# A nanobody against a helical face of the TatD hydrolase

A glutamine on a helix of the TatD hydrolase from Pseudomonadota is the landmark of this site: the starting nanobody both packs against it and hydrogen-bonds to it. Every structure here is a computed model of target and binder together, and every binding outcome is a prediction drawn from such models.

Target sequence, possibly one domain of the protein: MIVYDAHCHLEAVRQINSPRPLAVAAVNLQDIIKLDKYRQQNNLAKIGIGIHPWFIDPEVELINYQQQLIAIIETYQPDFIGECGLDYNKPHFEYQQLLCELHCKLAQHYQLPIIFHCVRAYNQLLQIIARYPTLKGMLHGFNSNSEMARQLTKKNISLGIGSLVTNPNTQIYKSVAKLPLEFILVESDSPFMPMTGQEYSTPDDCLTYATAIANQQQKTQQEITCRVNANWIKLFS

Starting nanobody: QVQLVESGGGLVQPGRSLRLSCAASGYTKSFIYTAWYRQAPGKQRELVASILSEDLAMYADSVKGRFTISRDNGKNTVYLQMNSLKPEDTAVYYCNVPIKNYWGQGTQVTVSS

Computed backbone of the complex, before any changes:
């Protein structure tokens, strides 16, 4: 049973035992060349471009970031915008918000799905997204309650669910049974976010996460796999 | 081949206004993403304003609130309205289509008493 991976990074591709559709996200603009080469060699891959909030250079003005993003989008034709978003634990939070909004504007203009990073900033992200009603996308690494899930899904933002769904101490473990299936995507965030006892995650781990979702939703693994794969196709196709 | 021709530069006093034009000639279906750069003597060329669509115009911090970029697609022309000009705005202003790496020859703007 193959579960499609909605979010991983380029390092993951060497450790895939079962090839699958996967969305490979950039964290900085220099990633685009390697990502495009990977996509040319792997017809199951979707690639994204964005400026992750951890890699913001505050000396670069917003107009310069916009020019770089537009040039890359028009030259390489990425499949989605991302990874981008907000991390309150990182510096330059006001600039993060300006840059996140720039990504939303470009995603809406180019009609591309958008993949968000969000740590301790869900309300600020929702305020930004509210200004862009034609967006579609995913919040990667969703780990919150069902009310936050409802707010995101009302704005057409799907929920990326990874390894934390296997950990009883997490919000997502406690909330996943209540989440709307039509907005659930499974992701590895490979090579990051391994399960307890593993040094690295791989896209193959997505089956374990889908199984955990199936148990909590009281559905078969087969039913959850079919649904999350259909959701993947809807977002990235 | 597309050519970009800037016009509207000149000598003006501080606090006055100028409007620069960038006209495209030759074959083009769209004037998609266009930018204005400037280069003062002895300095590097810097991005001043850009426009992708009506809702996606952006400005360098040094000119925000004073300059306005706009487009007339019927004339294949992009404009830079420059208000409240200061001596530090003195430069050669270049029109650029970054994706195609097309550049105009530039137009001189001098702001001096």
């Amino acid at each position: 049973m193959i579960v499609y991976d909605a979010h991983c990074h380029l390092e993951a591709v060497r450790q895939i035992n079962s090839p699958r559709p996967l969305a490979v996200a950039a964290v900085n603009l220099q990633d685009i060349i390697k990502l495009d080469k990977y996509r040319q060699q792997n017809n199951l891959a979707k690639i994204g471009i964005g400026i992750h909030p951890w890699f913001i250079d505050p000396e670069v003005e917003l107009i310069n970031y916009q020019q770089q993003l537009i040039a890359i989008i028009e030259t390489y034709q990425p499949d989605f915008i991302g990874e981008c978003g907000l991390d309150y634990n990182k510096p330059h939070f006001e600039y993060q918000q300006l840059l996140c909004e720039l990504h939303c504007k470009l995603a809406q203009h180019y009609q591309l799905p958008i993949i968000f990073h969000c740590v301790r900033a869900y309300n600020q992200l929702l305020q930004i997204i509210a200004r862009y009603p034609t967006l579609k996308g995913m919040l990667h690494g969703f780990n919150s309650n069902s009310e936050m899930a409802r707010q995101l899904t009302k704005k057409n933002i799907s929920l990326g669910i990874g390894s934390l769904v296997t950990n009883p101490n997490t919000q997502i473990y406690k909330s996943v049974a209540k989440l709307p299936l039509e907005f659930i995507l499974v992701e590895s965030d490979s090579p990051f976010m391994p399960m307890t006892g593993q040094e690295y995650s791989t896209p193959d781990d997505c089956l374990t996460y889908a199984t955990a979702i199936a148990n909590q939703q009281q559905k078969t693994q087969q039913e959850i796999t079919c649904r999350v794969n259909a959701n993947w196709i809807k977002l990235f196709s | 081949q597309v050519q970009l021709v800037e016009s509207g530069g000149g000598l003006v006093q501080p606090g006055r206004s100028l409007r620069l034009s960038c006209a495209a000639s030759g074959y083009t279906k769209s004037f998609i993403y266009t930018a204005w750069y400037r280069q003062a003597p002895g300095k590097q060329r810097e991005l001043v304003a850009s426009i992708l669509s009506e809702d996606l115009a952006m400005y360098a911090d040094s000119v925000k609130g004073r300059f306005t970029i706009s487009r007339d697609n019927g004339k294949n022309t992009v404009y830079l309205q420059m208000n409240s000009l200061k001596p530090e705005d003195t430069a050669v202003y270049y029109c650029n289509v970054p994706i195609k790496n097309y550049w105009g020859q530039g137009t001189q703007v001098t702001v001096s008493s």

Positions are numbered sequentially along each chain, not by an antibody scheme. The glutamine is target Q67, met by binder Y33, Y37 and L47. Around it, target L62, I63, I70 and L106 offer hydrophobic surface, interspersed with Q66, E74, K105, H109 and Y110. All replacements are in the binder, and each mutant is made from the best design so far, called the reference.

## The binder's face over target Q66, Q67 and I70

The first mutant has I to R at position 32, Y to V at position 33 and I to N at position 99. Its affinity is estimated to be lower than that of the reference, which remains the starting design. In CDR1, Y33 covers target Q67 and I70, whereas V33 reaches only I70. In CDR3, I99 packs against target I70 and E74, while polar N99 just grazes A71, E74 and T75. R32 brushes target H109, which I32 does not hold.

Elsewhere, the hydrogen bond to target Q67 passes from binder Y37 to S50, binder P98 settles on target I70 and A71, and binder L56 leaves target H109. Reduced hydrophobic cover is a plausible cause, though no single replacement can be blamed.

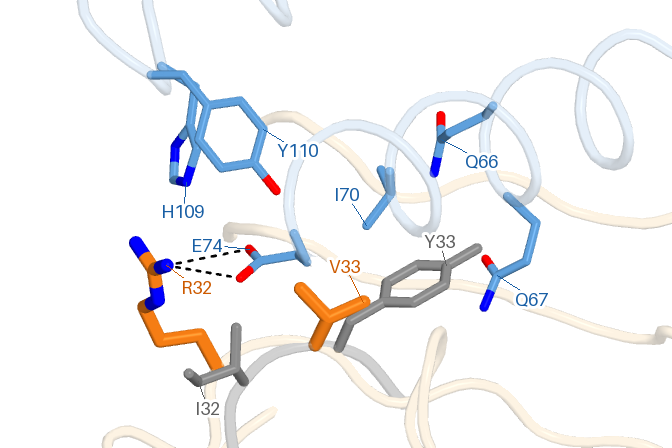
Y to V at position 33 and I to R at position 32 near target Q67, I70 and H109, with old side chains gray, new ones orange and target residues blue. Dashes in these pictures mark polar contacts in a single prediction; the text follows the consensus of the predictions, so the two can differ.

Y to T at position 33, M to L at position 58 and I to Y at position 99, against the reference: predicted to be much weaker. The model cannot place this mutant reliably, leaving only the old contacts to reason from. Threonine is short for the role of Y33, tyrosine is bulkier than I99, and position 58 lies against target L62, I63 and Q66. Any of these changes could contribute.

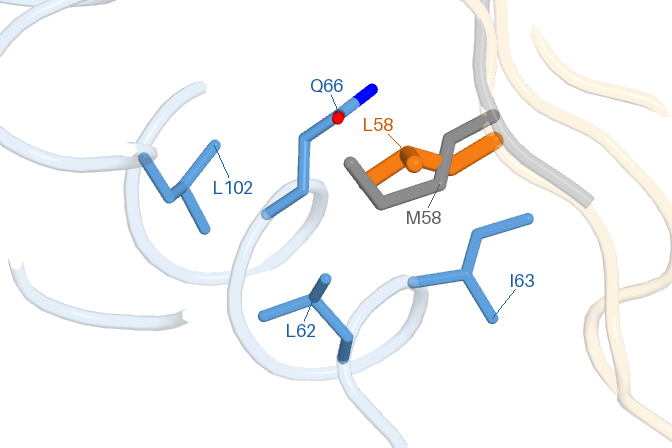
M to L at position 58 beside target L62, I63, Q66 and L102.

The mutant with S to P at position 50 is built from the same reference and is expected to be by far the weaker binder. Binder S50 hydrogen-bonds to target Q66, and with proline no dependable binding geometry emerges. Proline has neither a hydroxyl nor a backbone NH, so it probably forfeits that bond and may also distort the strand leading into CDR2.

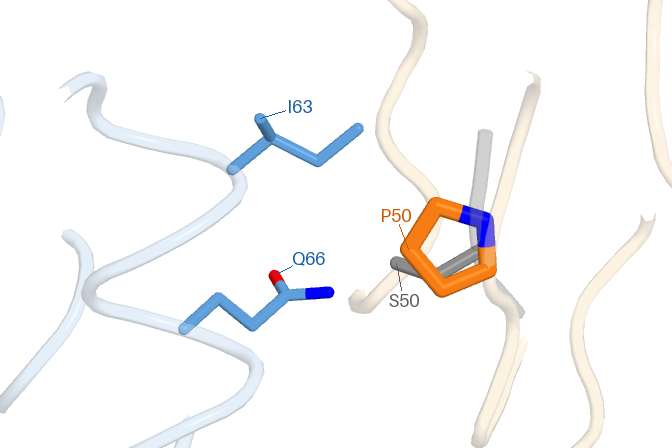
S to P at position 50 beside target I63 and Q66.

Next come Y to H at position 33, L to H at position 52 and P to N at position 98. Modeling suggests that together they greatly loosen binding. In the reference, L52 nestles against target I70, H109 and Y110, Y33 covers Q67 and I70, and P98 lightly touches Q67. The mutant's placement is uncertain, but more polar side chains on both sides of target I70 would plausibly suit that hydrophobic residue poorly.

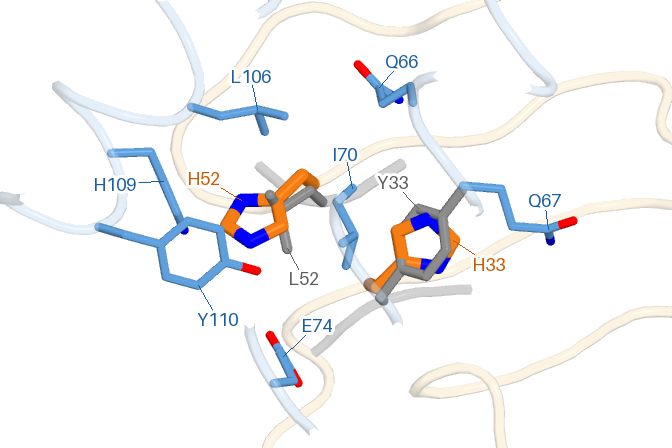
L to H at position 52 and Y to H at position 33, laid onto the earlier design's pose near target Q67, I70, H109 and Y110.

With Y to E at position 33 alone, predicted binding is reduced. E33 still packs on target I70 but gives up Q67. This isolates the position, and suggests that the broad tyrosine ring serves better than a flexible, charged side chain that covers only part of the same surface.

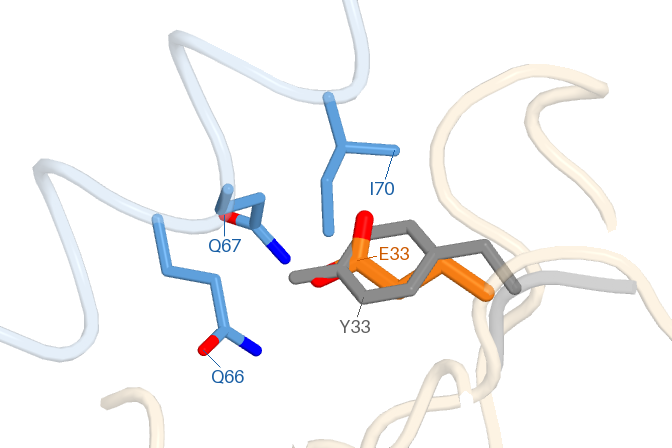
Y to E at position 33 beside target Q66, Q67 and I70.

## CDR2, from target I63 to H109

The mutant with T to V at position 34 and M to L at position 58 has an estimated affinity higher than that of the reference, and becomes the new reference. Position 34 has no lasting target contact with either side chain. L58 packs on target L62, I63 and Q66 just as M58 does, and binder S50 gains packing on I63. Branched, less flexible leucine may fit this patch more snugly, or valine may steady the nanobody's fold; the pair does not separate these possibilities. Leucine at 58 is evidently tolerated, so the earlier large drop more likely involves T33 or Y99.

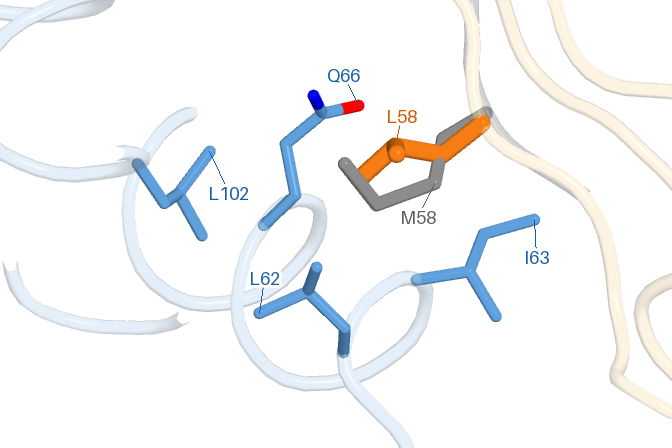
M to L at position 58 beside target L62, I63, Q66 and L102.

Y to D at position 33, L to F at position 52 and L to V at position 58, against the new reference: much weaker in the prediction. No trustworthy arrangement of the complex is found. Aspartate puts a short acid by target I70, phenylalanine may crowd the space between target I70, H109 and Y110, and valine may fall short of the patch around target L62. Their effects cannot be separated.

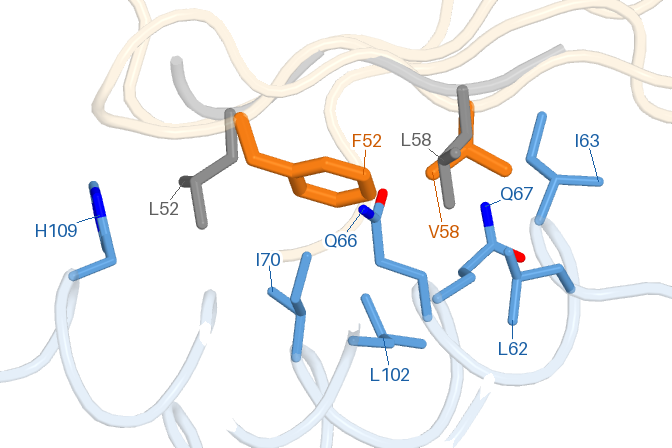
L to F at position 52 and L to V at position 58, laid onto the earlier design's pose near target L62, I63, I70 and H109.

Built from the reference with S to K at position 53 and L to M at position 58, the next mutant is computed to be much the weaker binder. K53 packs on target H109, which S53 only skims. M58 keeps the partners of L58, but binder S50 loses target I63 and binder L56 loses target L106. The long lysine may shift CDR2, and the return to methionine may undo a better fit. The added contact with H109 does not compensate.

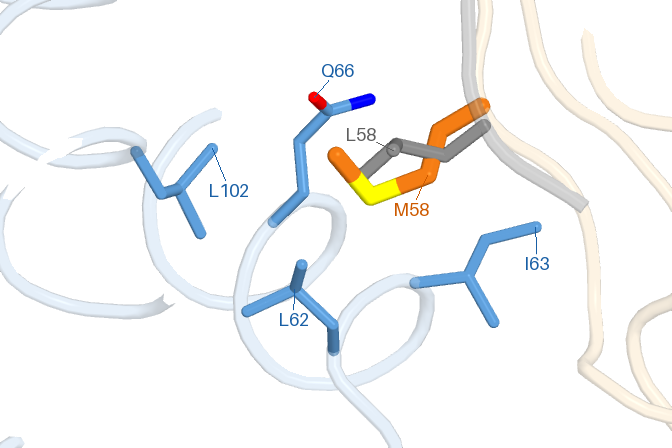
L to M at position 58 beside target L62, I63, Q66 and L102.

Another mutant combines S to Q at position 53, D to N at position 55 and I to N at position 99. The modeling points to much looser binding, with no settled position on the target. In the reference, S53 and D55 lie lightly against target H109 and K105 respectively, and I99 packs on target E74. Enlarging position 53, removing a negative charge near K105 and making position 99 polar are all possible costs.

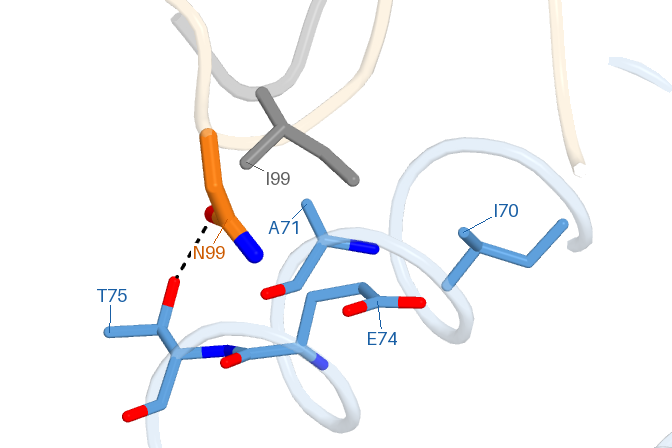
I to N at position 99 beside target I70, A71, E74 and T75.

A to N at position 35, L to W at position 56 and L to A at position 58 give sharply reduced predicted binding. The complex is too uncertain to read new contacts from. L56 normally rests on target K105, L106 and H109, where tryptophan may be too large, while alanine at 58 would leave target L62 and I63 less covered. N35 also adds bulk where A35 just meets target Q67.

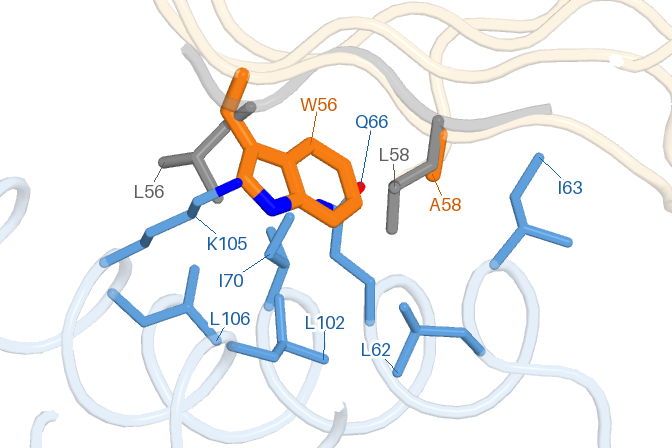
L to W at position 56 and L to A at position 58, laid onto the earlier design's pose near target L62, I63, K105 and L106.

## The rim of the interface

With K to R at position 29, Y to Q at position 59 and N to D at position 101, affinity is estimated to be higher than that of the reference, and all three replacements are carried forward. Positions 29 and 101 have no steady target contact before or after, and Q59 grazes target I63 as Y59 does. The contacts do not explain the gain.

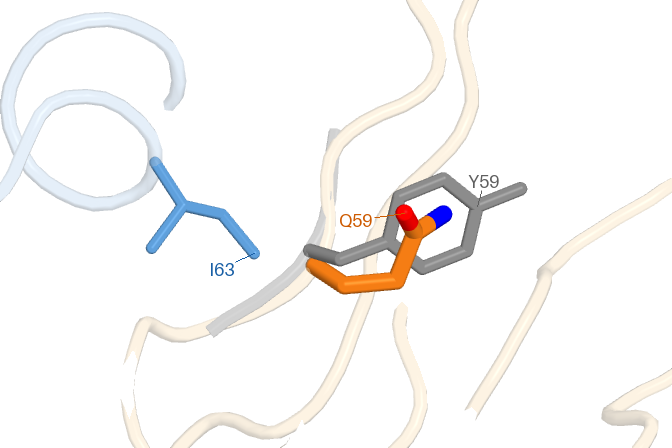
Y to Q at position 59 beside target I63.

I to K at position 32, against this updated reference: predicted to be stronger, so K32 is kept. Neither side chain stays in contact with the target, so any benefit is presumably indirect. Lysine may suit a solvent-facing spot in CDR1 better than isoleucine does.

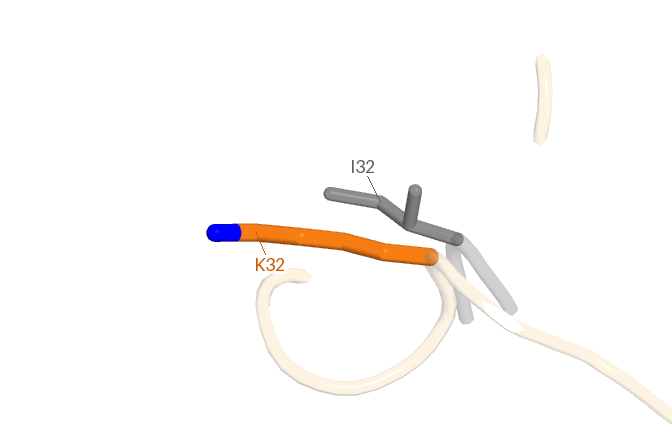
I to K at position 32, with no target residue close enough to be drawn.

The mutant with S to P at position 53, made from the K32 reference, is expected to bind far more weakly. S53 makes only glancing contact with target H109, yet with proline the model finds no convincing way to seat the binder. Together with the lysine and glutamine mutants, this suggests that a small, adaptable residue here helps CDR2 keep its shape, although only proline is tested alone.

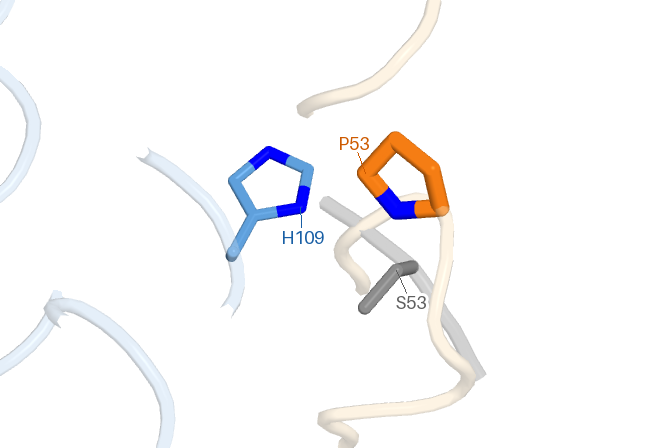
S to P at position 53 beside target H109.

For S to G at position 30, Q to Y at position 59 and I to L at position 99, the modeled complex suggests looser binding. L99 packs on target I70, A71 and E74, as I99 does in this reference. Position 30 stays clear of the target, and position 59 still brushes target I63. These unchanged contacts leave the loss unexplained.

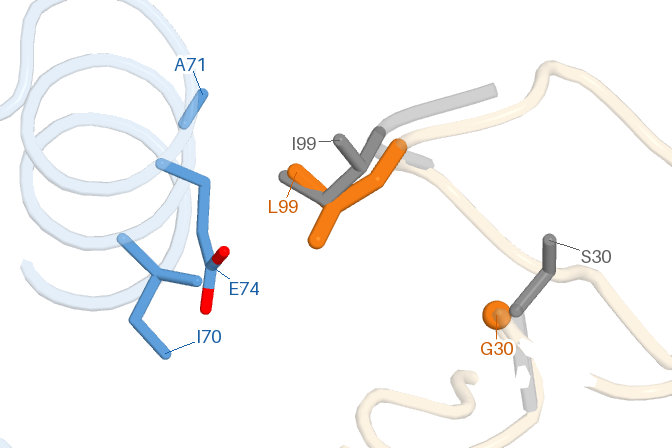
I to L at position 99 and S to G at position 30, with target I70, A71 and E74.

## The core around target Q67 and I70

Y to N at position 33 with L to M at position 56 gives reduced binding in the prediction. N33 keeps target I70 and swaps the ring's packing on Q67 for a hydrogen bond. Binder S50 also bonds to and packs on Q67, but binder Y37 loses its bond there, and binder I99 leaves target I70 and A71. M56 retains target Q66, K105 and L106 while losing H109. The new hydrogen bonds apparently do not repay what is lost around them.

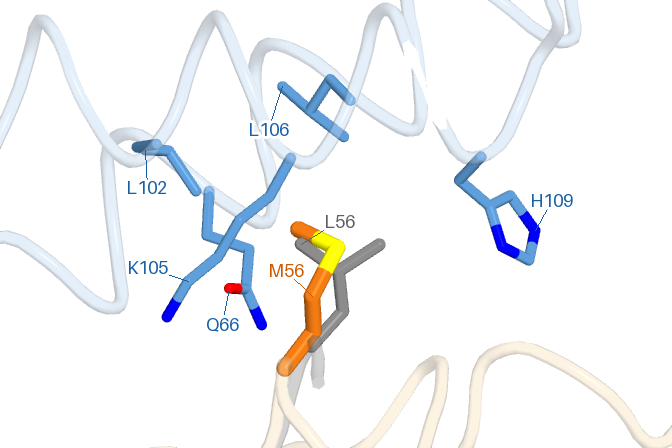
L to M at position 56 beside target Q66, K105, L106 and H109.

The mutant with A to D at position 35, L to N at position 52 and L to Y at position 58 has an estimated affinity far below that of the reference. It has no well-defined placement. D35 brings charge close to target Q67, N52 removes a hydrophobic partner of target I70, H109 and Y110, and Y58 may overfill the patch at target L62 and I63. Each is a possible cause.

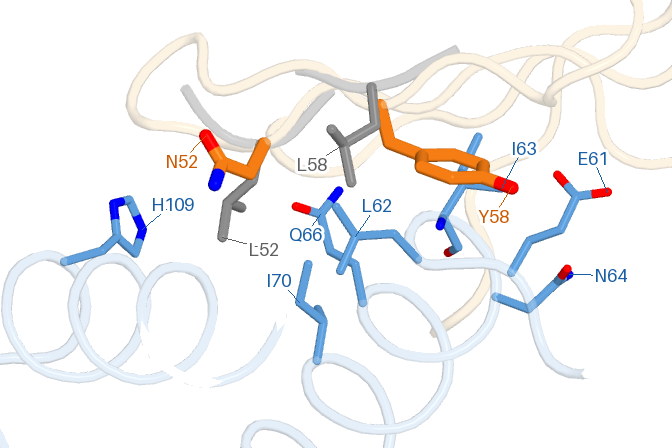
L to Y at position 58 and L to N at position 52, laid onto the earlier design's pose near target L62, I63, I70 and H109.

## The whole interface

The best design overall carries R29, K32, V34, L58, Q59 and D101. It is predicted to bind far better than the starting nanobody, and its interface is modeled with confidence.

Final nanobody: QVQLVESGGGLVQPGRSLRLSCAASGYTRSFKYVAWYRQAPGKQRELVASILSEDLALQADSVKGRFTISRDNGKNTVYLQMNSLKPEDTAVYYCNVPIKDYWGQGTQVTVSS

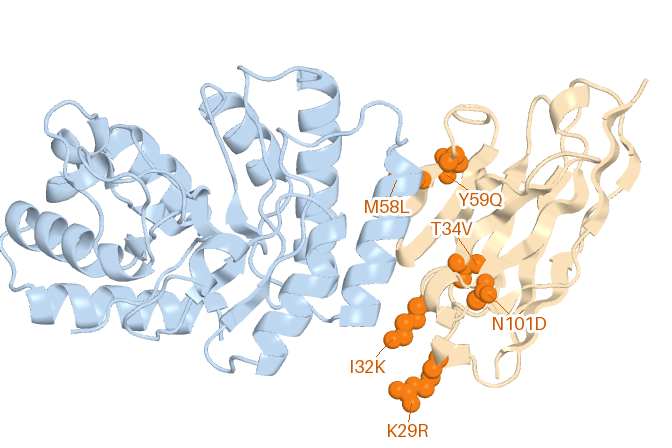
The whole final complex, with the target pale blue, the binder pale orange and side chains that differ from the start as orange spheres.

The predictions favor a broad aromatic side chain at binder position 33, where tyrosine spans target Q67 and I70. Around it they favor medium-sized aliphatic residues: L52 on target I70, H109 and Y110; L56 on Q66, K105, L106 and H109; L58 on L62, I63 and Q66; and I99 on I70, A71 and E74. Support for these four comes from combined replacements. Binder L47 and P98 add packing on target I63 and Q67 respectively.

The favored polar contacts are hydrogen bonds from binder S50 to target Q66 and from binder Y37 to target Q67. Binder D55 forms a backbone hydrogen bond with target K105, and binder D61 forms one with target E61, despite the like charges of that last pair.

The predictions disfavor proline at positions 50 and 53 and an acid at 33. More tentatively, they disfavor other smaller residues at 33, larger ones at 35 and 53, and marked changes of size or polarity at 52, 56, 58 and 99. The favored designs keep this packed core and vary mostly the residues outside it, as with lysine at 32.